# Tuning a helical minibinder against a DUF4314 protein

The starting design was an 85-residue minibinder whose first helix lay across loops and strands of its target, a DUF4314 domain-containing protein from Spirochaetota.

Target sequence: MDYECDSTLAELKKRFPAGALVELVKMEDGDSPPMGAKGEVLHVDALGTVHVLWETGSTLGIIPSVDEIRLVSEAQGGGNG

Starting design: SIEEMKNAIFMETKLAFALLNRKVQAMDNASPEEIREIMEKLREMQEALIVLKEIVKDPEKQKELTEYMQSLAKLFLEKAEKLLQ

A model of the two together, with the target as the first chain:
């Protein structure tokens, strides 16, 4: 179980792989997308920032220690399985 | 412990770099004054990195922060140049 003071880079990359669909839950930044905005994860960088292409066109990154996102279902995809 | 304090300082510095990078990422329509403010923050972070390297002596952690700072400064200059054309 994580302590809340850090998540390892490996855990972040596993939780938020490129292509994952996320929803913005919390970000206190004047440039943030609206709360509830959807986005697609681009990558997690060496400092643990989760870079997202938001539906608004923004690519503003998520800093997990101060922001919050959640995974949404991956998709509409779906073939039959 | 001293090692826990050093790790805390390292993590706080990483957070500061990430927050500044977020401001640079949002610079697509920045005014000249906003560009100056971000440049001042970059200077402050460069000075903080010098101090941090004396505290965190792990070469891999030092290299990681240095490369991130360099990438951040490069991104800032590229965006600032385009905005001031």
């Amino acid at each position: 179980m994580d302590y809340e003071c850090d998540s390892t880079l490996a855990e972040l990359k596993k939780r938020f792989p490129a292509g994952a669909l996320v929803e913005l839950v919390k970000m206190e930044d004047g440039d943030s997308p609206p709360m509830g905005a959807k986005g697609e994860v681009l990558h997690v960088d060496a400092l643990g920032t989760v870079h997202v292409l938001w539906e608004t066109g923004s690519t503003l990154g998520i800093i997990p220690s101060v922001d919050e996102i959640r995974l949404v279902s991956e998709a509409q995809g779906g073939g039959n399985g | 412990s001293i090692e826990e304090m050093k790790n805390a300082i390292f993590m706080e510095t990483k957070l500061a770099f990430a927050l500044l990078n977020r401001k640079v990422q949002a610079m697509d329509n920045a005014s000249p004054e906003e560009i100056r403010e971000i440049m001042e923050k970059l200077r402050e972070m460069q000075e903080a990195l010098i101090v941090l390297k004396e505290i965190v002596k792990d070469p891999e952690k030092q290299k990681e922060l240095t490369e991130y700072m360099q990438s951040l400064a490069k991104l800032f200059l590229e965006k600032a140049e385009k905005l001031l054309q």

All structures and effects described here were computed, with each outcome decided by a model's assessment of the interface and never by an experiment.

On helix 1, binder L15, A18 and L19 gathered around target I63, with L15 also reaching target V66. Binder K14 and F17, joined by Y68 from helix 3, rested against target L47. Binder R22 lay against target M27, L60 and I63, formed salt bridges with target D29 and D67, and hydrogen-bonded to the backbone of target G61. Binder Q25 hydrogen-bonded to that same backbone and to target H51, while binder A26 touched target D31.

Each variant was made from the best design so far, called the reference, and compared with it. All substitutions were in the binder.

## 1. L15->F/L19->V/E64->Y

Predicted binding was reduced by L15->F/L19->V/E64->Y. Both leucines had covered target I63, whereas E64 on helix 3 only grazed target A46. The variant could not be placed reliably on the target. A bulky ring and a shorter, branched side chain may have fitted the hydrophobic patch poorly, but their effects were not separated.

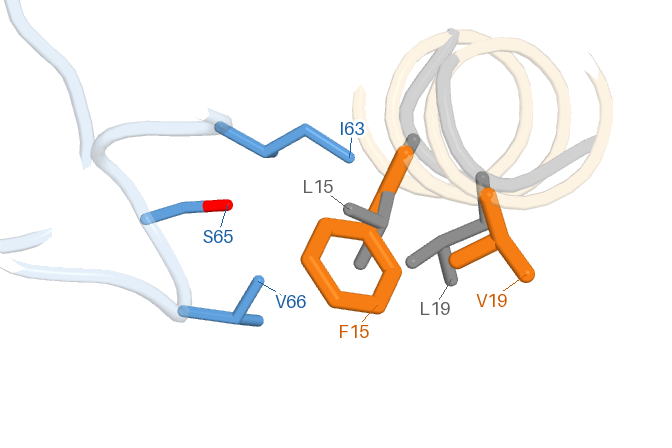
L15->F/L19->V laid onto the earlier design's pose, with old side chains in gray, new ones in orange, and target I63, S65 and V66 in blue. Only one of the repeated predictions is pictured each time, with dashes for its possible hydrogen bonds; the text follows the consensus of the predictions, so the two can differ.

## 2. K14->R/L19->M/E64->K

With K14->R/L19->M/E64->K, predicted binding was essentially unchanged, and the reference was kept. Binder R14 still lay against target L47 and added a hydrogen bond to its backbone, while M19 preserved the contact with target I63. Binder K64 had no stable partner, and Y68 gained a contact with target A46. These added contacts brought no net advantage.

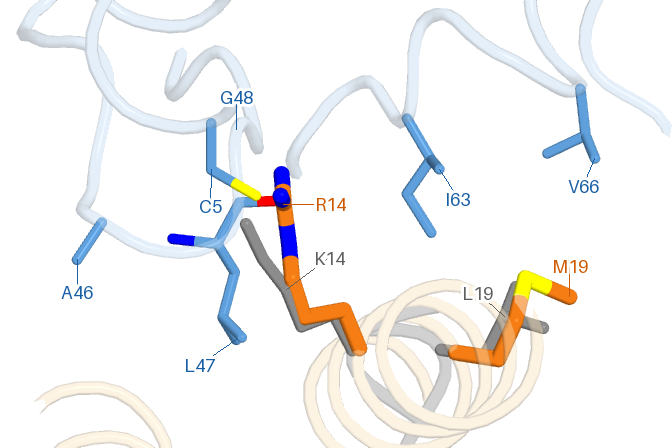
K14->R/L19->M beside target residues including A46, L47, I63 and V66.

## 3. Y68->F

The predicted effect of Y68->F was neutral, so it was not carried forward. Phenylalanine rested on target L47 as tyrosine had, suggesting that the ring supplied this helix 3 contact and the hydroxyl was dispensable.

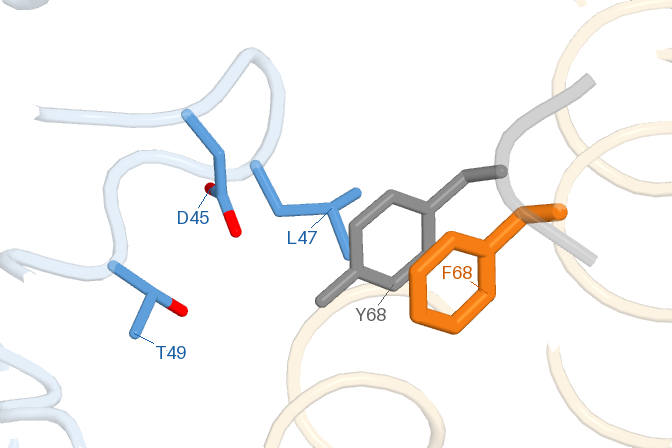
Y68->F with target D45, L47 and T49.

## 4. L15->R

L15->R was predicted to impair binding. Leucine had nestled against target I63 and V66, and with arginine the model found no dependable arrangement. A charged group was probably a poor match for these two aliphatic side chains, which cannot compensate it for lost contact with water.

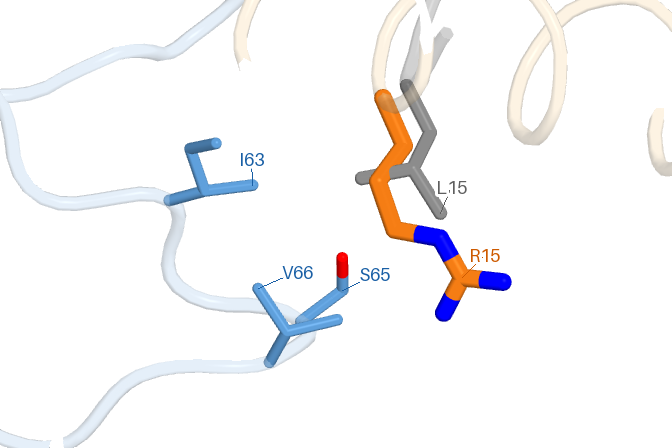
L15->R near target I63, S65 and V66.

## 5. R22->H

R22->H made the design far less likely to bind, by the model. Arginine had linked target D29, D67 and the G61 backbone while lying along hydrophobic residues, and without it the binder's placement became uncertain. Histidine is shorter and mostly uncharged at neutral pH, so it presumably could not sustain that network.

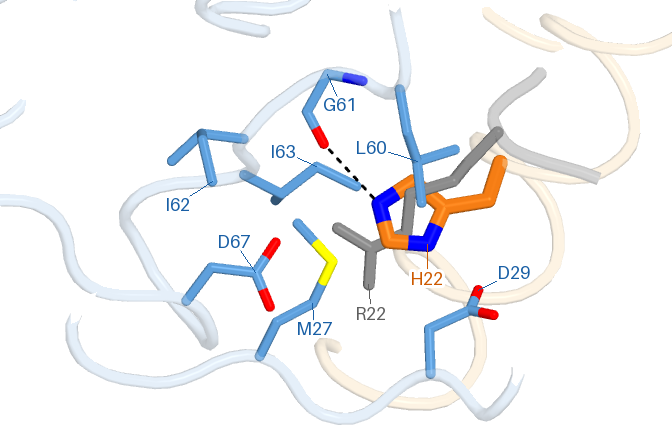
R22->H among target residues including M27, D29, G61, I63 and D67.

## 6. L15->Q/R22->K/A26->L

The combination L15->Q/R22->K/A26->L had a strongly negative predicted effect, and no trustworthy complex emerged. Glutamine put a polar group where leucine had met target I63 and V66, and L26 added hydrophobic bulk near target D31. Lysine kept the charge at position 22 but lacked arginine's broad, hydrogen-bonding guanidinium group. Any of the three could have contributed.

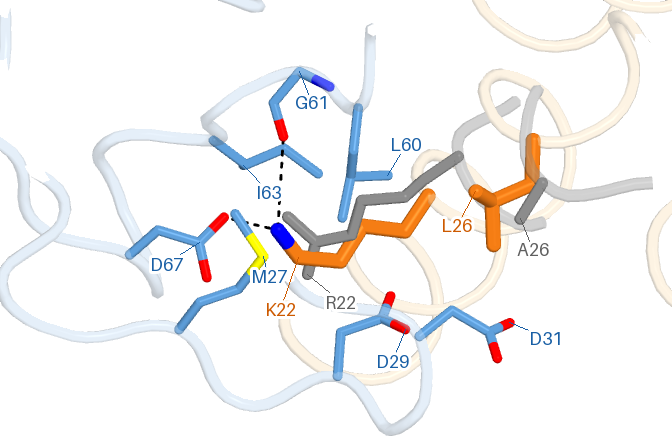
R22->K/A26->L with target residues including D29, D31, L60 and D67.

## 7. A18->L/Q25->E/Y68->I

Predicted binding was greatly reduced by A18->L/Q25->E/Y68->I. In the reference, A18 touched target I63, Q25 hydrogen-bonded to target H51 and G61, and Y68 lay on target L47. The variant's contacts could not be assigned reliably. Glutamate lacks glutamine's amide donor and brings negative charge to an acidic surface, making it a plausible but unproven cause.

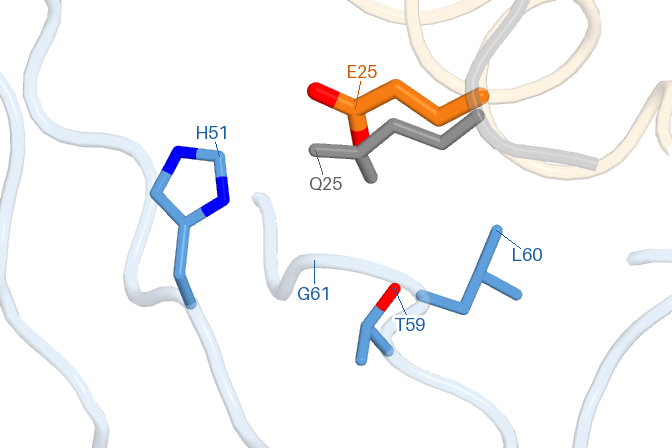
Q25->E beside target H51, T59, L60 and G61.

## 8. A18->L/N21->R/E60->K

Predicted binding was greatly improved by A18->L/N21->R/E60->K, which became the reference. The binder shifted, and L18 spanned target L47 and I63, where alanine had reached only I63. One helical turn along, N21 had merely brushed target H51, but R21 formed a salt bridge with target D45 and a hydrogen bond with target T49. Position 60 on helix 3 made no lasting contact before or after.

Fuller hydrophobic packing and the new charge pair probably accounted for the gain, in unknown proportions. A18->L had also appeared in variant 7, which shows why a substitution cannot be judged from one combination.

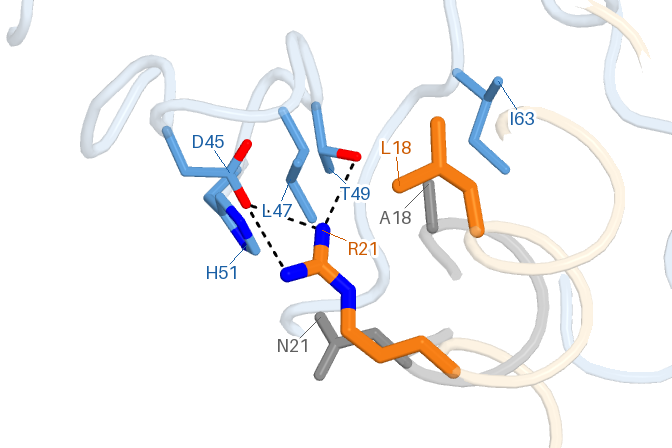
A18->L/N21->R with target D45, L47, T49, H51 and I63.

## 9. L18->I

L18->I was predicted to impair binding severely. Leucine had bridged target L47 and I63, whereas its isomer left the binder without a well-defined position. Isoleucine is similarly hydrophobic but branches closer to the backbone, so the site appeared to select for shape.

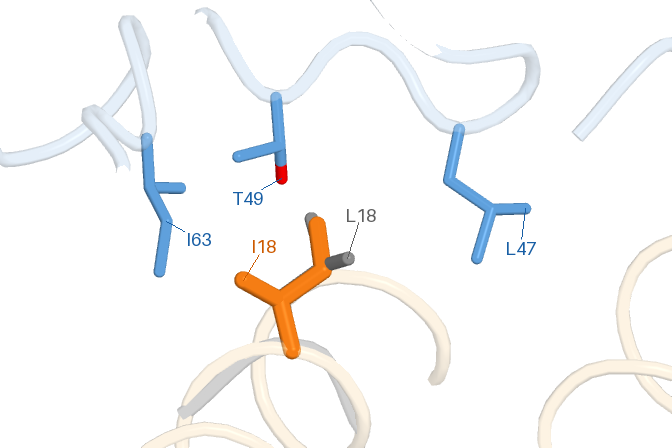
L18->I laid onto the earlier design's pose, with target L47, T49 and I63.

## 10. L18->M/L52->R/K61->R

By the model, the L18->M/L52->R/K61->R variant was much less likely to bind, and its placement was unreliable. Neither L52 on helix 2 nor K61 on helix 3 had held a stable target contact. Flexible methionine may have replaced leucine poorly between target L47 and I63, although a new charge at position 52 could also have disturbed the binder's own fold.

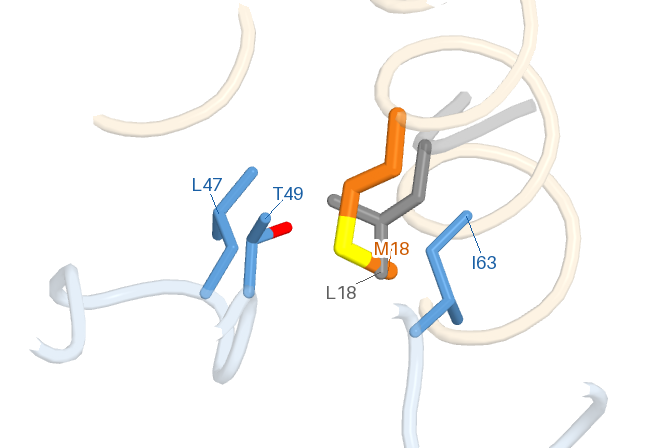
L18->M near target L47, T49 and I63.

## 11. L15->Y/F17->S/R21->M

The predicted effect of L15->Y/F17->S/R21->M was strongly negative. In the reference, L15 met target V66, F17 met target L47, and R21 engaged target D45 and T49. No convincing arrangement replaced these contacts. Crowding by tyrosine, lost packing with serine and methionine's inability to form a salt bridge were all possible causes.

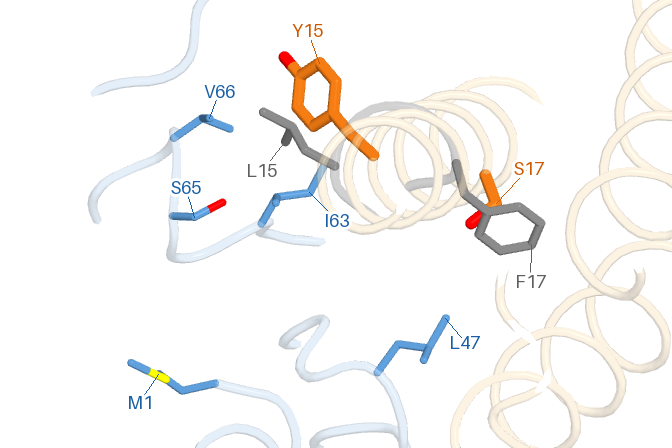
L15->Y/F17->S with target M1, L47, I63, S65 and V66.

## 12. I55->V

I55->V left predicted binding about the same and was not retained. On helix 2, isoleucine had touched target Y3, while the smaller valine had no persistent partner. That peripheral contact apparently contributed little.

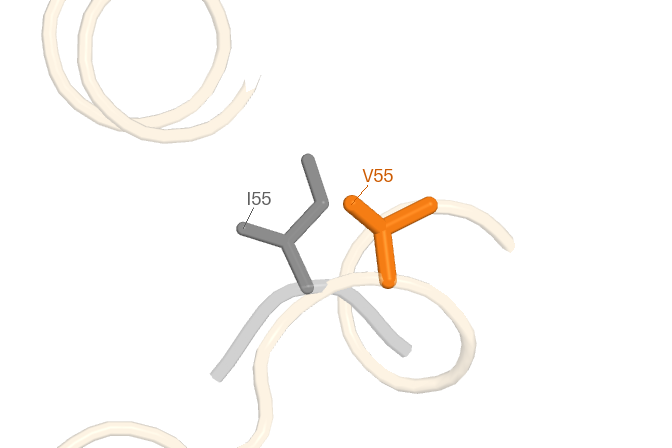
I55->V with the old binder laid onto the new pose and no target residue near enough to draw.

## 13. R21->Q/A48->K/A73->V

R21->Q/A48->K/A73->V reduced predicted binding. Arginine's bonds to target D45 and T49 gave way to glancing contacts between glutamine and target L47 and T49. Binder positions 48 and 73, on helices 2 and 3, had no regular target partner in either design. Losing the salt bridge was therefore the likeliest explanation, though it was not tested alone.

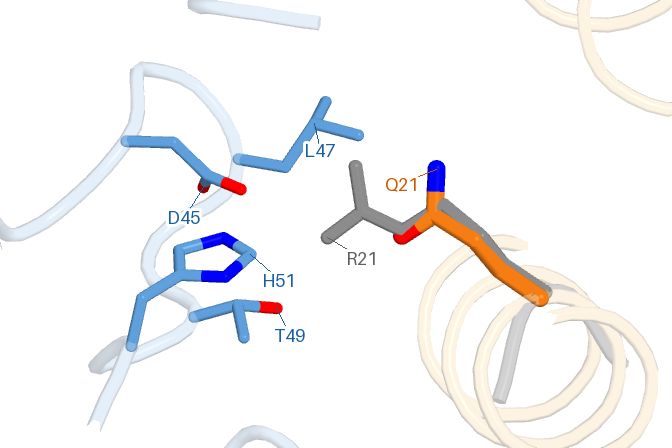
R21->Q beside target D45, L47, T49 and H51.

## 14. L18->V/L19->A/K61->E

A large reduction in predicted binding followed L18->V/L19->A/K61->E, and the model could not settle on a complex. Both leucines had covered target I63, with L18 also reaching target L47, while K61 had made no stable contact. Shortening two neighbors probably thinned the hydrophobic packing, and valine shares the early branching of the isoleucine in variant 9.

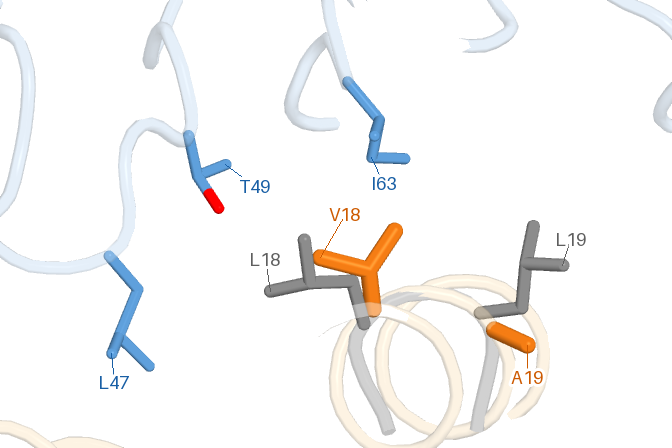
L18->V/L19->A with target L47, T49 and I63.

## 15. P59->N

P59->N was predicted to improve binding and was carried forward. This loop proline had no lasting target contact, and asparagine only skimmed target M1. Elsewhere, binder M11 and K14 came against target E4, with K14 forming a salt bridge. A less constrained loop may have allowed this adjustment, but the local contact did not explain the gain.

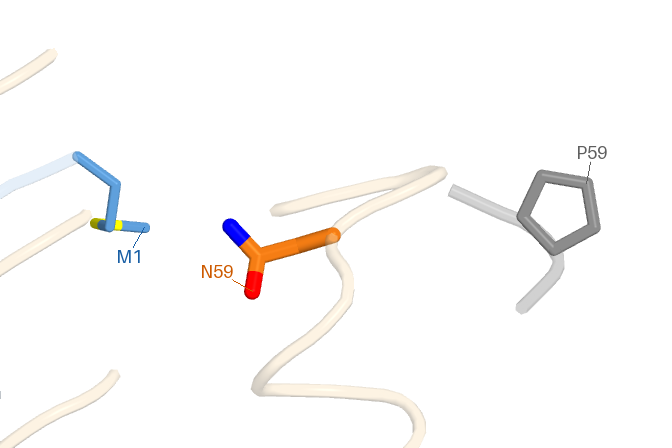
P59->N near target M1, with the old binder laid onto the new pose.

## 16. L19->K

The predicted effect of L19->K was positive, and this variant became the reference. Lysine kept leucine's contact with target I63 and added a salt bridge to target E28. Its hydrocarbon stem and charged tip seemed suited to the border between hydrophobic and acidic surface, where the methionine of variant 2 had offered only packing.

The binder also shifted. Its R21 now lay against target L47, R22 hydrogen-bonded to the backbone of target E28, and Q25 hydrogen-bonded to target D45, while the contacts with target E4 disappeared.

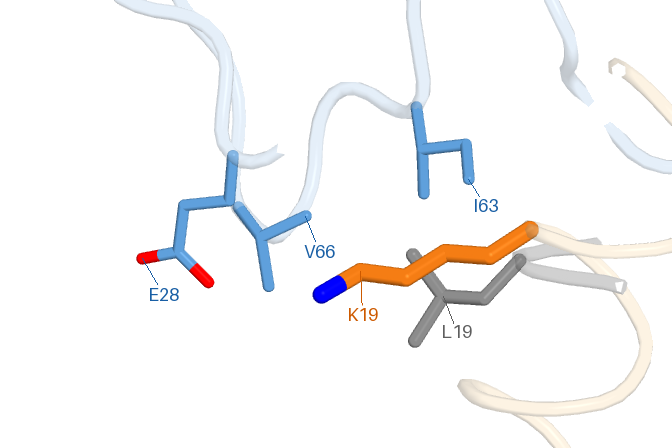
L19->K with target E28, I63 and V66.

## 17. Q25->E

Q25->E made binding less likely, by the model, and was not kept. Glutamine had hydrogen-bonded to target D45 and rested on target H51, but glutamate held no stable contact, probably because the two carboxylates repelled each other. The binder moved, bringing its N7 and F10 against target Y3 and pairing K14 with target E4. In exchange, K19 lost target E28 and I63, and R21 lost its packing against target L47.

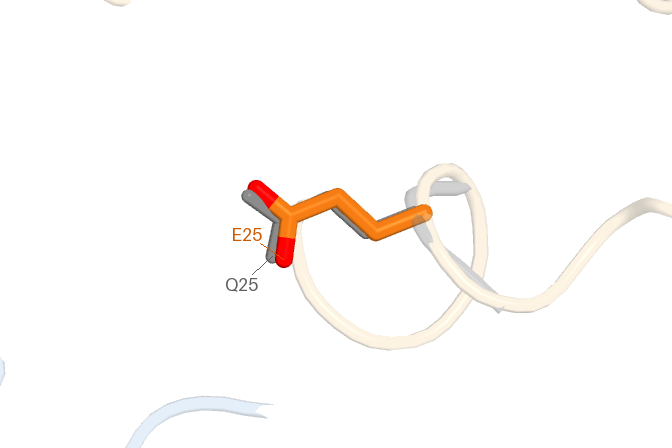
Q25->E with the old binder laid onto the new pose and no target residue within drawing range.

## The final design and what the target wants

The best design was variant 16, which carried A18->L/L19->K/N21->R/P59->N/E60->K. Its predicted binding was greatly improved over the start, and its interface was modelled with confidence.

Final design: SIEEMKNAIFMETKLAFLKLRRKVQAMDNASPEEIREIMEKLREMQEALIVLKEIVKDNKKQKELTEYMQSLAKLFLEKAEKLLQ

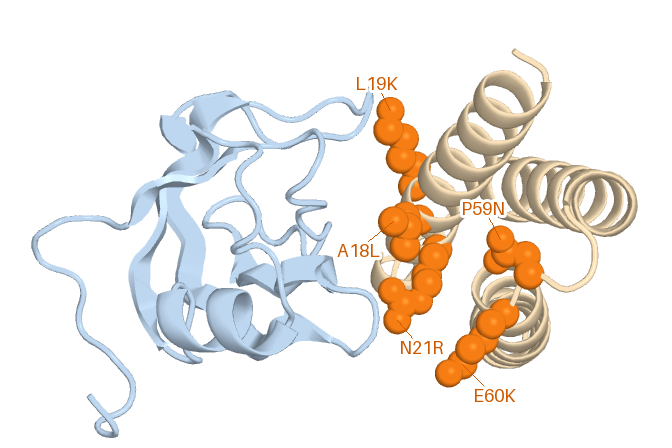
The final complex, with the target in pale blue, the binder in pale orange and side chains that differ from the start as orange spheres.

The predictions favored a helix that covers target L47, I63 and V66 with well-fitted hydrophobic side chains. That meant leucine at binder positions 15 and 18, supported by either tyrosine or phenylalanine at 68. Away from this face, asparagine was preferred to proline at loop position 59, for reasons that remained unclear.

Around the hydrophobic center, the model favored long, positive side chains facing the target's acids. Binder R22 paired with target D29 and D67, R21 with target D45, and K19 with target E28. Binder K23 also paired with target D29 and D31, although it was never varied. At position 25, glutamine's neutral amide suited target D45 and H51.

The clearest things to avoid, by the single-substitution predictions, were arginine at binder position 15, branching next to the backbone at 18, histidine at 22 and negative charge at 25. The combined substitutions also argued, less directly, against aromatic bulk at 15 and against giving up arginine at 21.